Biochemist: The target is a DUF4296 domain-containing protein from Lewinellaceae: MHPKIFILILFGAVLTAGCGEKQEKLLIDEDKLVNILAEVHMAEGEMETVNMSDRDTLGKSLYQLIMTHYGVRREDFDQTMIILREDPDRLERVYEKVLDKLSKIQAQYPDKN

The starting nanobody, numbered sequentially along its chain: QVQLVESGGGLVQAEGSLRLSCLVSGDDIRLSIMGWYRQAPGKQREFVARIDDFGNTFYADSVRGRFTISKDNSKKTLYLQMGSLQPEDTAVYYCRLLPDLGYWGQGTQVTVSS

Structural biologist: Every structure and binding effect here comes from prediction, with nothing measured at the bench.

Biochemist: In the first trial, I33->P alters a CDR1 residue resting against target L65. What would you expect?

Structural biologist: Expect much weaker binding, with no reliable pose. Proline removes a backbone NH and may distort the loop.

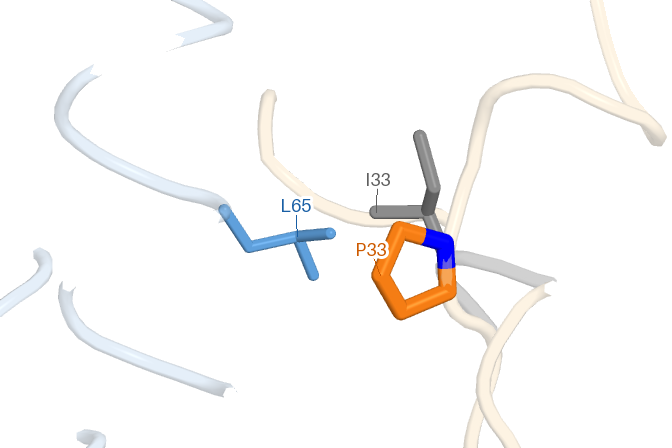
I33->P overlaid on the earlier pose near L65, with the old side chain gray, the new one orange and target residues blue. These views use one predicted model apiece and draw its polar contacts as dashes; only those that persist from model to model count as bonds in the text.

Biochemist: Next come D53->Y in CDR2 and D100->L in CDR3. D53 has no steady partner, while D100's backbone hydrogen-bonds to target E39. Does this outperform the incumbent?

Structural biologist: No, it is predicted to underperform badly, and its placement is uncertain. Either replacement of a charge with hydrophobic bulk could be responsible.

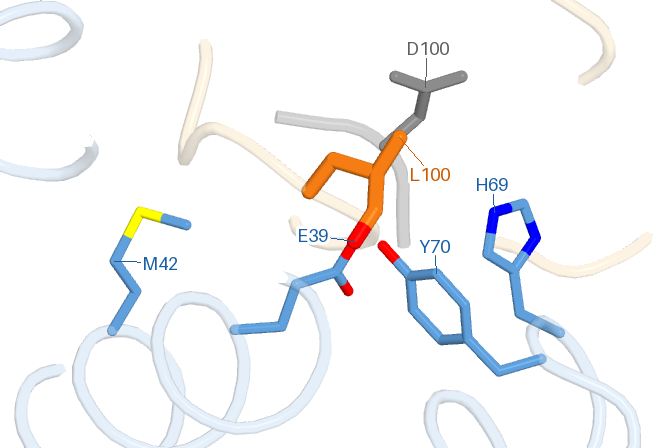
D100->L with target E39, M42, H69 and Y70.

Biochemist: For D53->G alone, which way does binding move?

Structural biologist: Sharply downward in the prediction, without a dependable pose. Contacts don't explain it, though glycine might loosen CDR2.

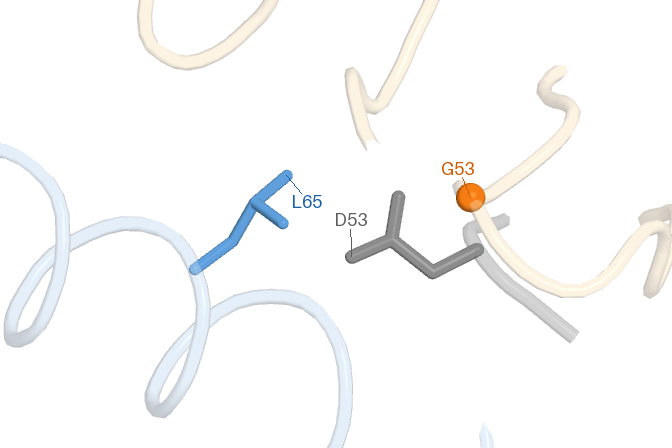
D53->G overlaid on the earlier pose, with target L65.

Biochemist: Y59->W changes a CDR2 residue grazing target T49 and V50. R96->K changes a CDR3 residue that salt-bridges target E39 and lies against M42. Is the binder less sticky?

Structural biologist: Yes, far less by prediction, and no clear pose emerges. Lysine keeps the charge but may miss arginine's reach and hydrogen-bond geometry. The larger tryptophan could also be at fault.

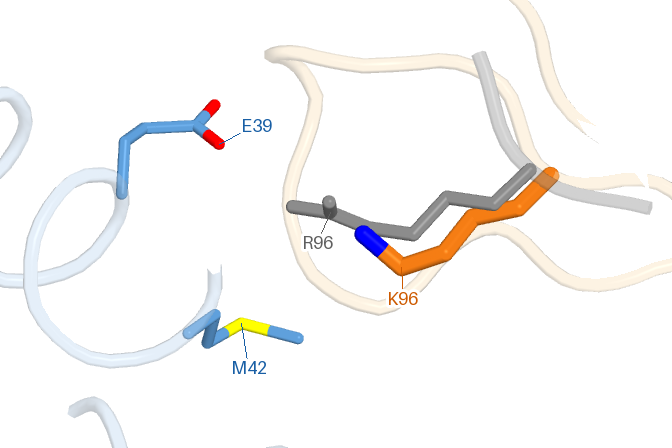
R96->K with target E39 and M42.

Biochemist: Take F58->Y with L98->E. F58, in CDR2, lies against target D54, T57 and L58, while L98, in CDR3, brushes target E39, L62 and L65. How well does this bind?

Structural biologist: Probably far less well, with no trustworthy pose. A glutamate near the target's E39 and leucines could be repelled and poorly solvated, though this trial cannot separate the mutations.

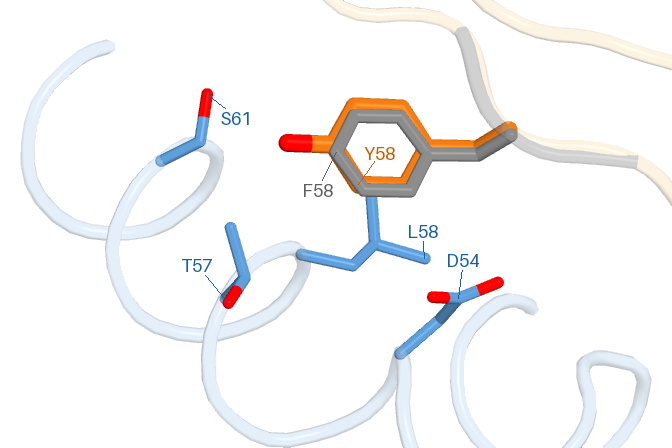
F58->Y overlaid on the earlier pose, with target D54, T57, L58 and S61.

Biochemist: Now F58->Y accompanies G55->D, at a CDR2 position lacking steady contact. Is binding gained or reduced?

Structural biologist: Gained, the prediction says, and both mutations enter the incumbent. Y58 keeps target T57 and L58 but drops D54, and D55 finds no steady partner. The contacts don't explain the gain, but tolerance of tyrosine here points to L98->E as the earlier problem.

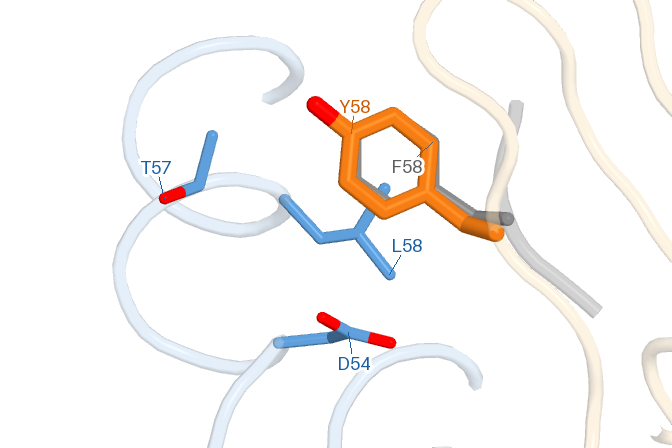
F58->Y with target D54, T57 and L58.

Biochemist: What would you expect from I33->L with L101->A? I33 meets target L65. The binder's L101, in CDR3, contacts target A38, E39, K101 and I105, with a backbone hydrogen bond to E39.

Structural biologist: Expect stronger binding, so both are carried forward. L33 still meets L65, while A101 only skims E39 and I105. The backbone bonds from binder positions 100 and 101 to E39 disappear. Leucine may fit L65 better, or alanine may let CDR3 settle, but neither is tested alone.

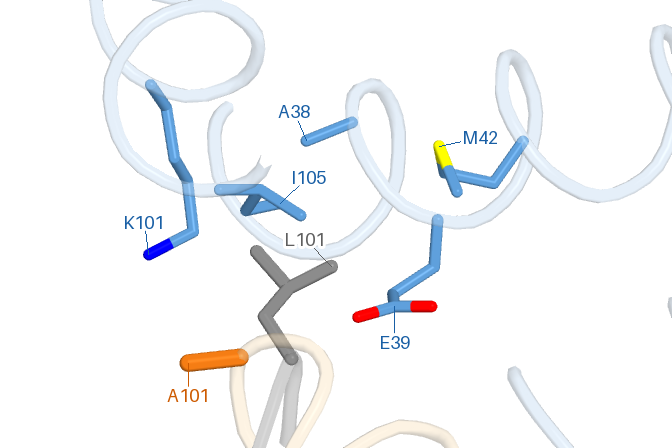
L101->A with target A38, E39, M42, K101 and I105.

Biochemist: D100 now hydrogen-bonds to target H69. Does D100->A, with A101->L reversing that lightly touching alanine, beat the incumbent?

Structural biologist: No, it falls far behind in the prediction, with no settled pose. Earlier designs accommodate L101, so I suspect the loss of D100's hydrogen-bonding side chain.

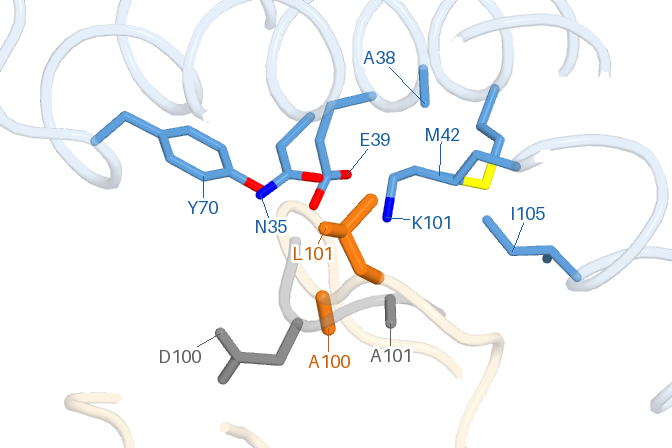
A101->L and D100->A with target N35, A38, E39, M42, Y70, K101 and I105.

Biochemist: R50, in CDR2, forms a salt bridge with target E46 and leans on L62. Which direction does R50->T take binding?

Structural biologist: Steeply downward, as modelled, leaving no reliable pose. Threonine is short and neutral, so it probably sacrifices both interactions.

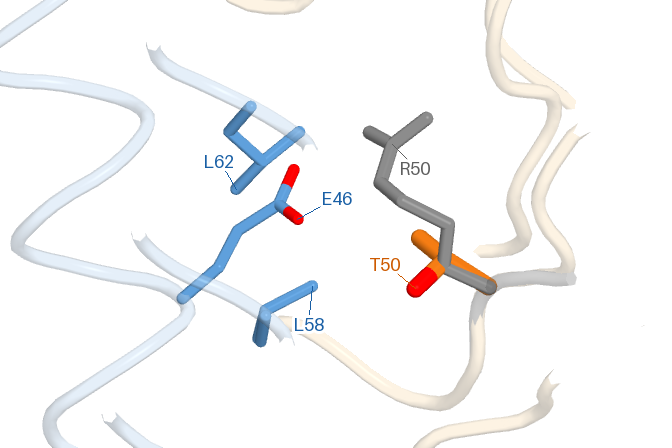
R50->T overlaid on the earlier pose, with target E46, L58 and L62.

Biochemist: In CDR1, S32 grazes target L65 and L33 sits against it. Do S32->R and L33->P make the binder less sticky?

Structural biologist: Yes, much less is predicted, and the placement is unresolved. Proline at 33 is already unfavorable alone, so this says little about the arginine.

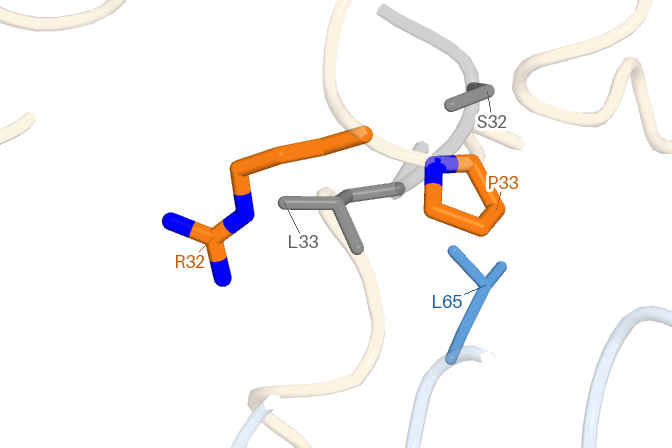
L33->P and S32->R overlaid on the earlier pose, with target L65.

Biochemist: Y58 contacts target D54, T57 and L58 in the incumbent, and R96 still pairs with target E39. After Y58->L and R96->T, how well does it bind?

Structural biologist: Probably far less well. The new leucine touches target M47, V50, D54 and L58, but T96 has no steady partner. Binder P99 loses target E39 and Y70, and D100 regains its backbone bond to E39 while bringing like charges together. Losing the salt bridge is a likely cause, though losing the aromatic ring may contribute.

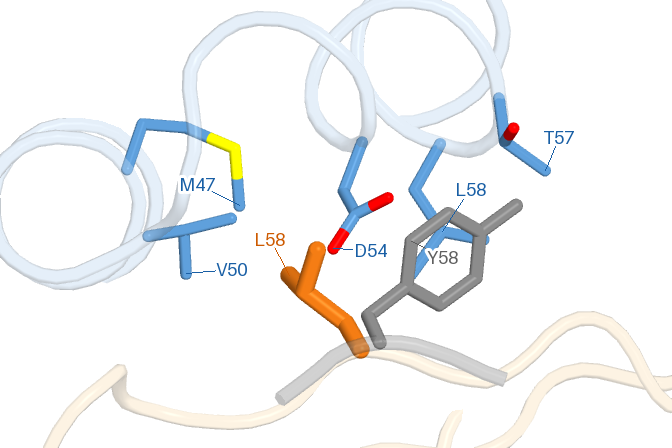
Y58->L with target M47, V50, D54, T57 and L58.

Biochemist: Within CDR3, A101 skims target E39 and I105, and Y103 has no steady contact. Is binding gained or reduced with A101->P and Y103->S?

Structural biologist: Reduced, according to the prediction. P101 nestles against target K101 and I105, S103 stays unengaged, and binder R64 loses target N51. Proline may constrain the loop, or the tyrosine may have supported it.

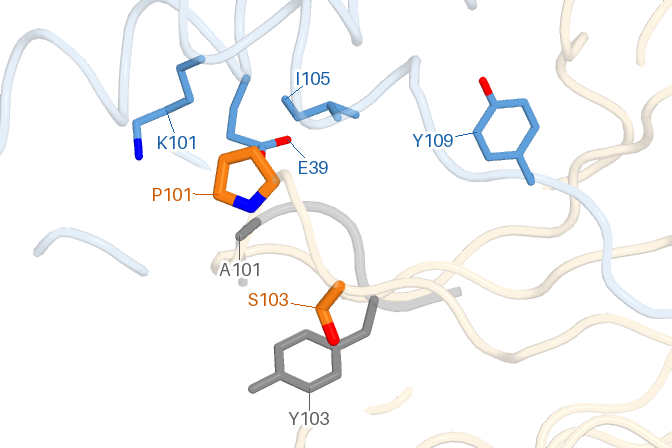
A101->P and Y103->S with target E39, K101, I105 and Y109.

Biochemist: P99, in CDR3, presses against target E39, H69 and Y70, and D100 bonds to H69. What would you expect from P99->S with D100->Y?

Structural biologist: Expect far weaker binding, with no convincing pose. Every variant replacing D100 so far fares badly, though always with a second mutation.

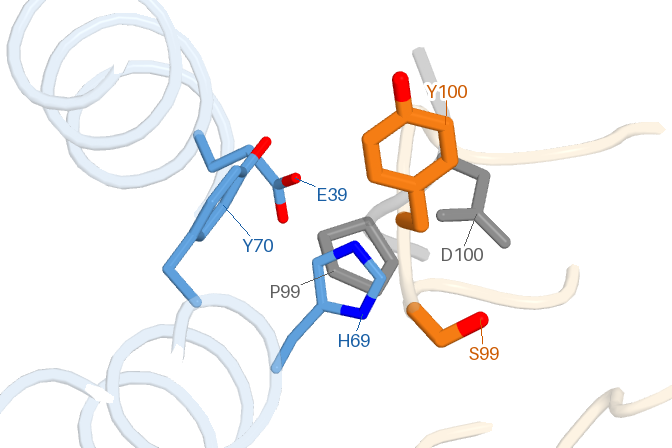
P99->S and D100->Y with target E39, H69 and Y70.

Biochemist: Y58->I and P99->L alter the ring beside target D54, T57 and L58 and the proline beside E39, H69 and Y70. Do they outperform the incumbent?

Structural biologist: No, they are predicted to lag far behind, without a dependable pose. Isoleucine lacks the ring's flat surface, and leucine may crowd the site at 99. Either could matter.

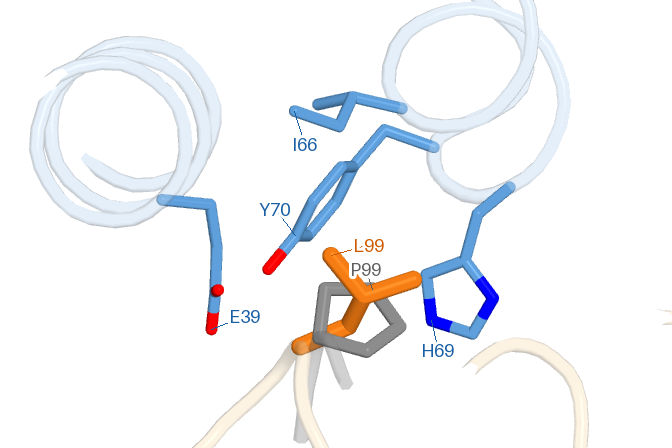
P99->L with target E39, I66, H69 and Y70.

Biochemist: And the direction for P99->S alone, at that same spot?

Structural biologist: Upward in the prediction, making this the incumbent. S99 only brushes E39, H69 and Y70, but binder L33 and L98 gain contact with target H69, and binder D61 with target N51. A small, more flexible residue may let its neighbors seat better. This also implicates D100->Y in the earlier pairing.

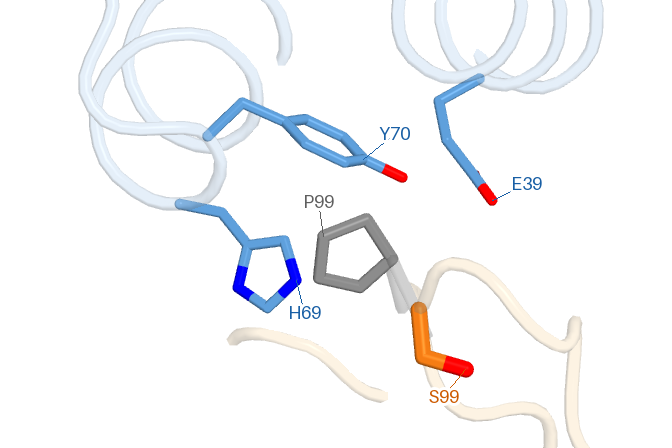
P99->S with target E39, H69 and Y70.

Biochemist: Y59, in CDR2, lightly touches target V50 and N51. Does Y59->T make the binder less sticky?

Structural biologist: No, it is predicted to be about equally sticky, so the incumbent stays. T59 still grazes V50. Binder F47 picks up target T49 and binder R50 picks up target L58, while D61 loses a hydrogen bond to target N51's backbone. The ring at 59 seems dispensable.

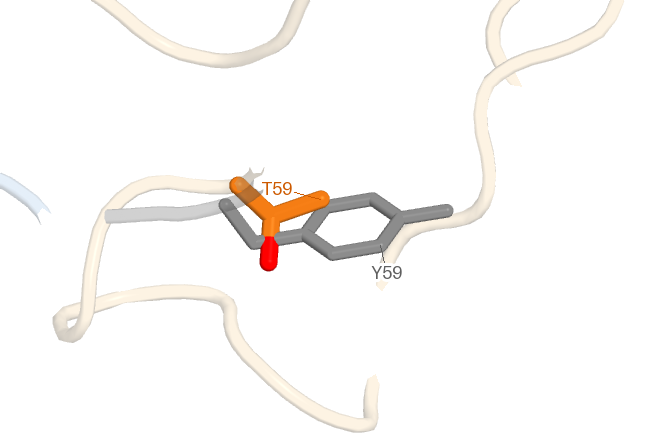
Y59->T, with no target residue close enough to be drawn.

Biochemist: Which design is best overall?

Structural biologist: The one carrying I33->L, G55->D, F58->Y, P99->S and L101->A. It has a confidently modelled interface and is predicted to bind far better than the start: QVQLVESGGGLVQAEGSLRLSCLVSGDDIRLSLMGWYRQAPGKQREFVARIDDFDNTYYADSVRGRFTISKDNSKKTLYLQMGSLQPEDTAVYYCRLLSDAGYWGQGTQVTVSS

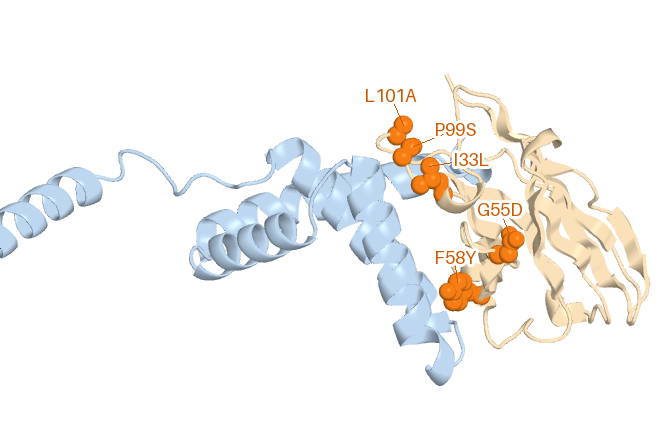
The final complex, with the target pale blue, the binder pale orange and side chains differing from the start as orange spheres.

Biochemist: What does this target want from a binder?

Structural biologist: The predictions favor arginines at binder positions 50 and 96, pairing with target E46 and E39, with the evidence most direct for R50. They favor leucine at 33 against target L65 and H69, and an aromatic at 58 against target T57 and L58.

In CDR3, they favor L98 against target E39 and H69, and small residues at 99 and 101, where alanine's backbone now bonds to target Q108. Aspartate stays at 100, hydrogen-bonding to target N35 and Y70 and, through its backbone, to target K101.

The framework contributes too, although no trial varies it. Y37 and F47 flank target E46, D61 bonds to target T49 and N51, and W104 meets target I105 and Y109.

The predictions argue against proline at 33, glycine at 53 and threonine at 50. Paired mutations also caution against replacing R96 or D100, or putting a negative charge at 98.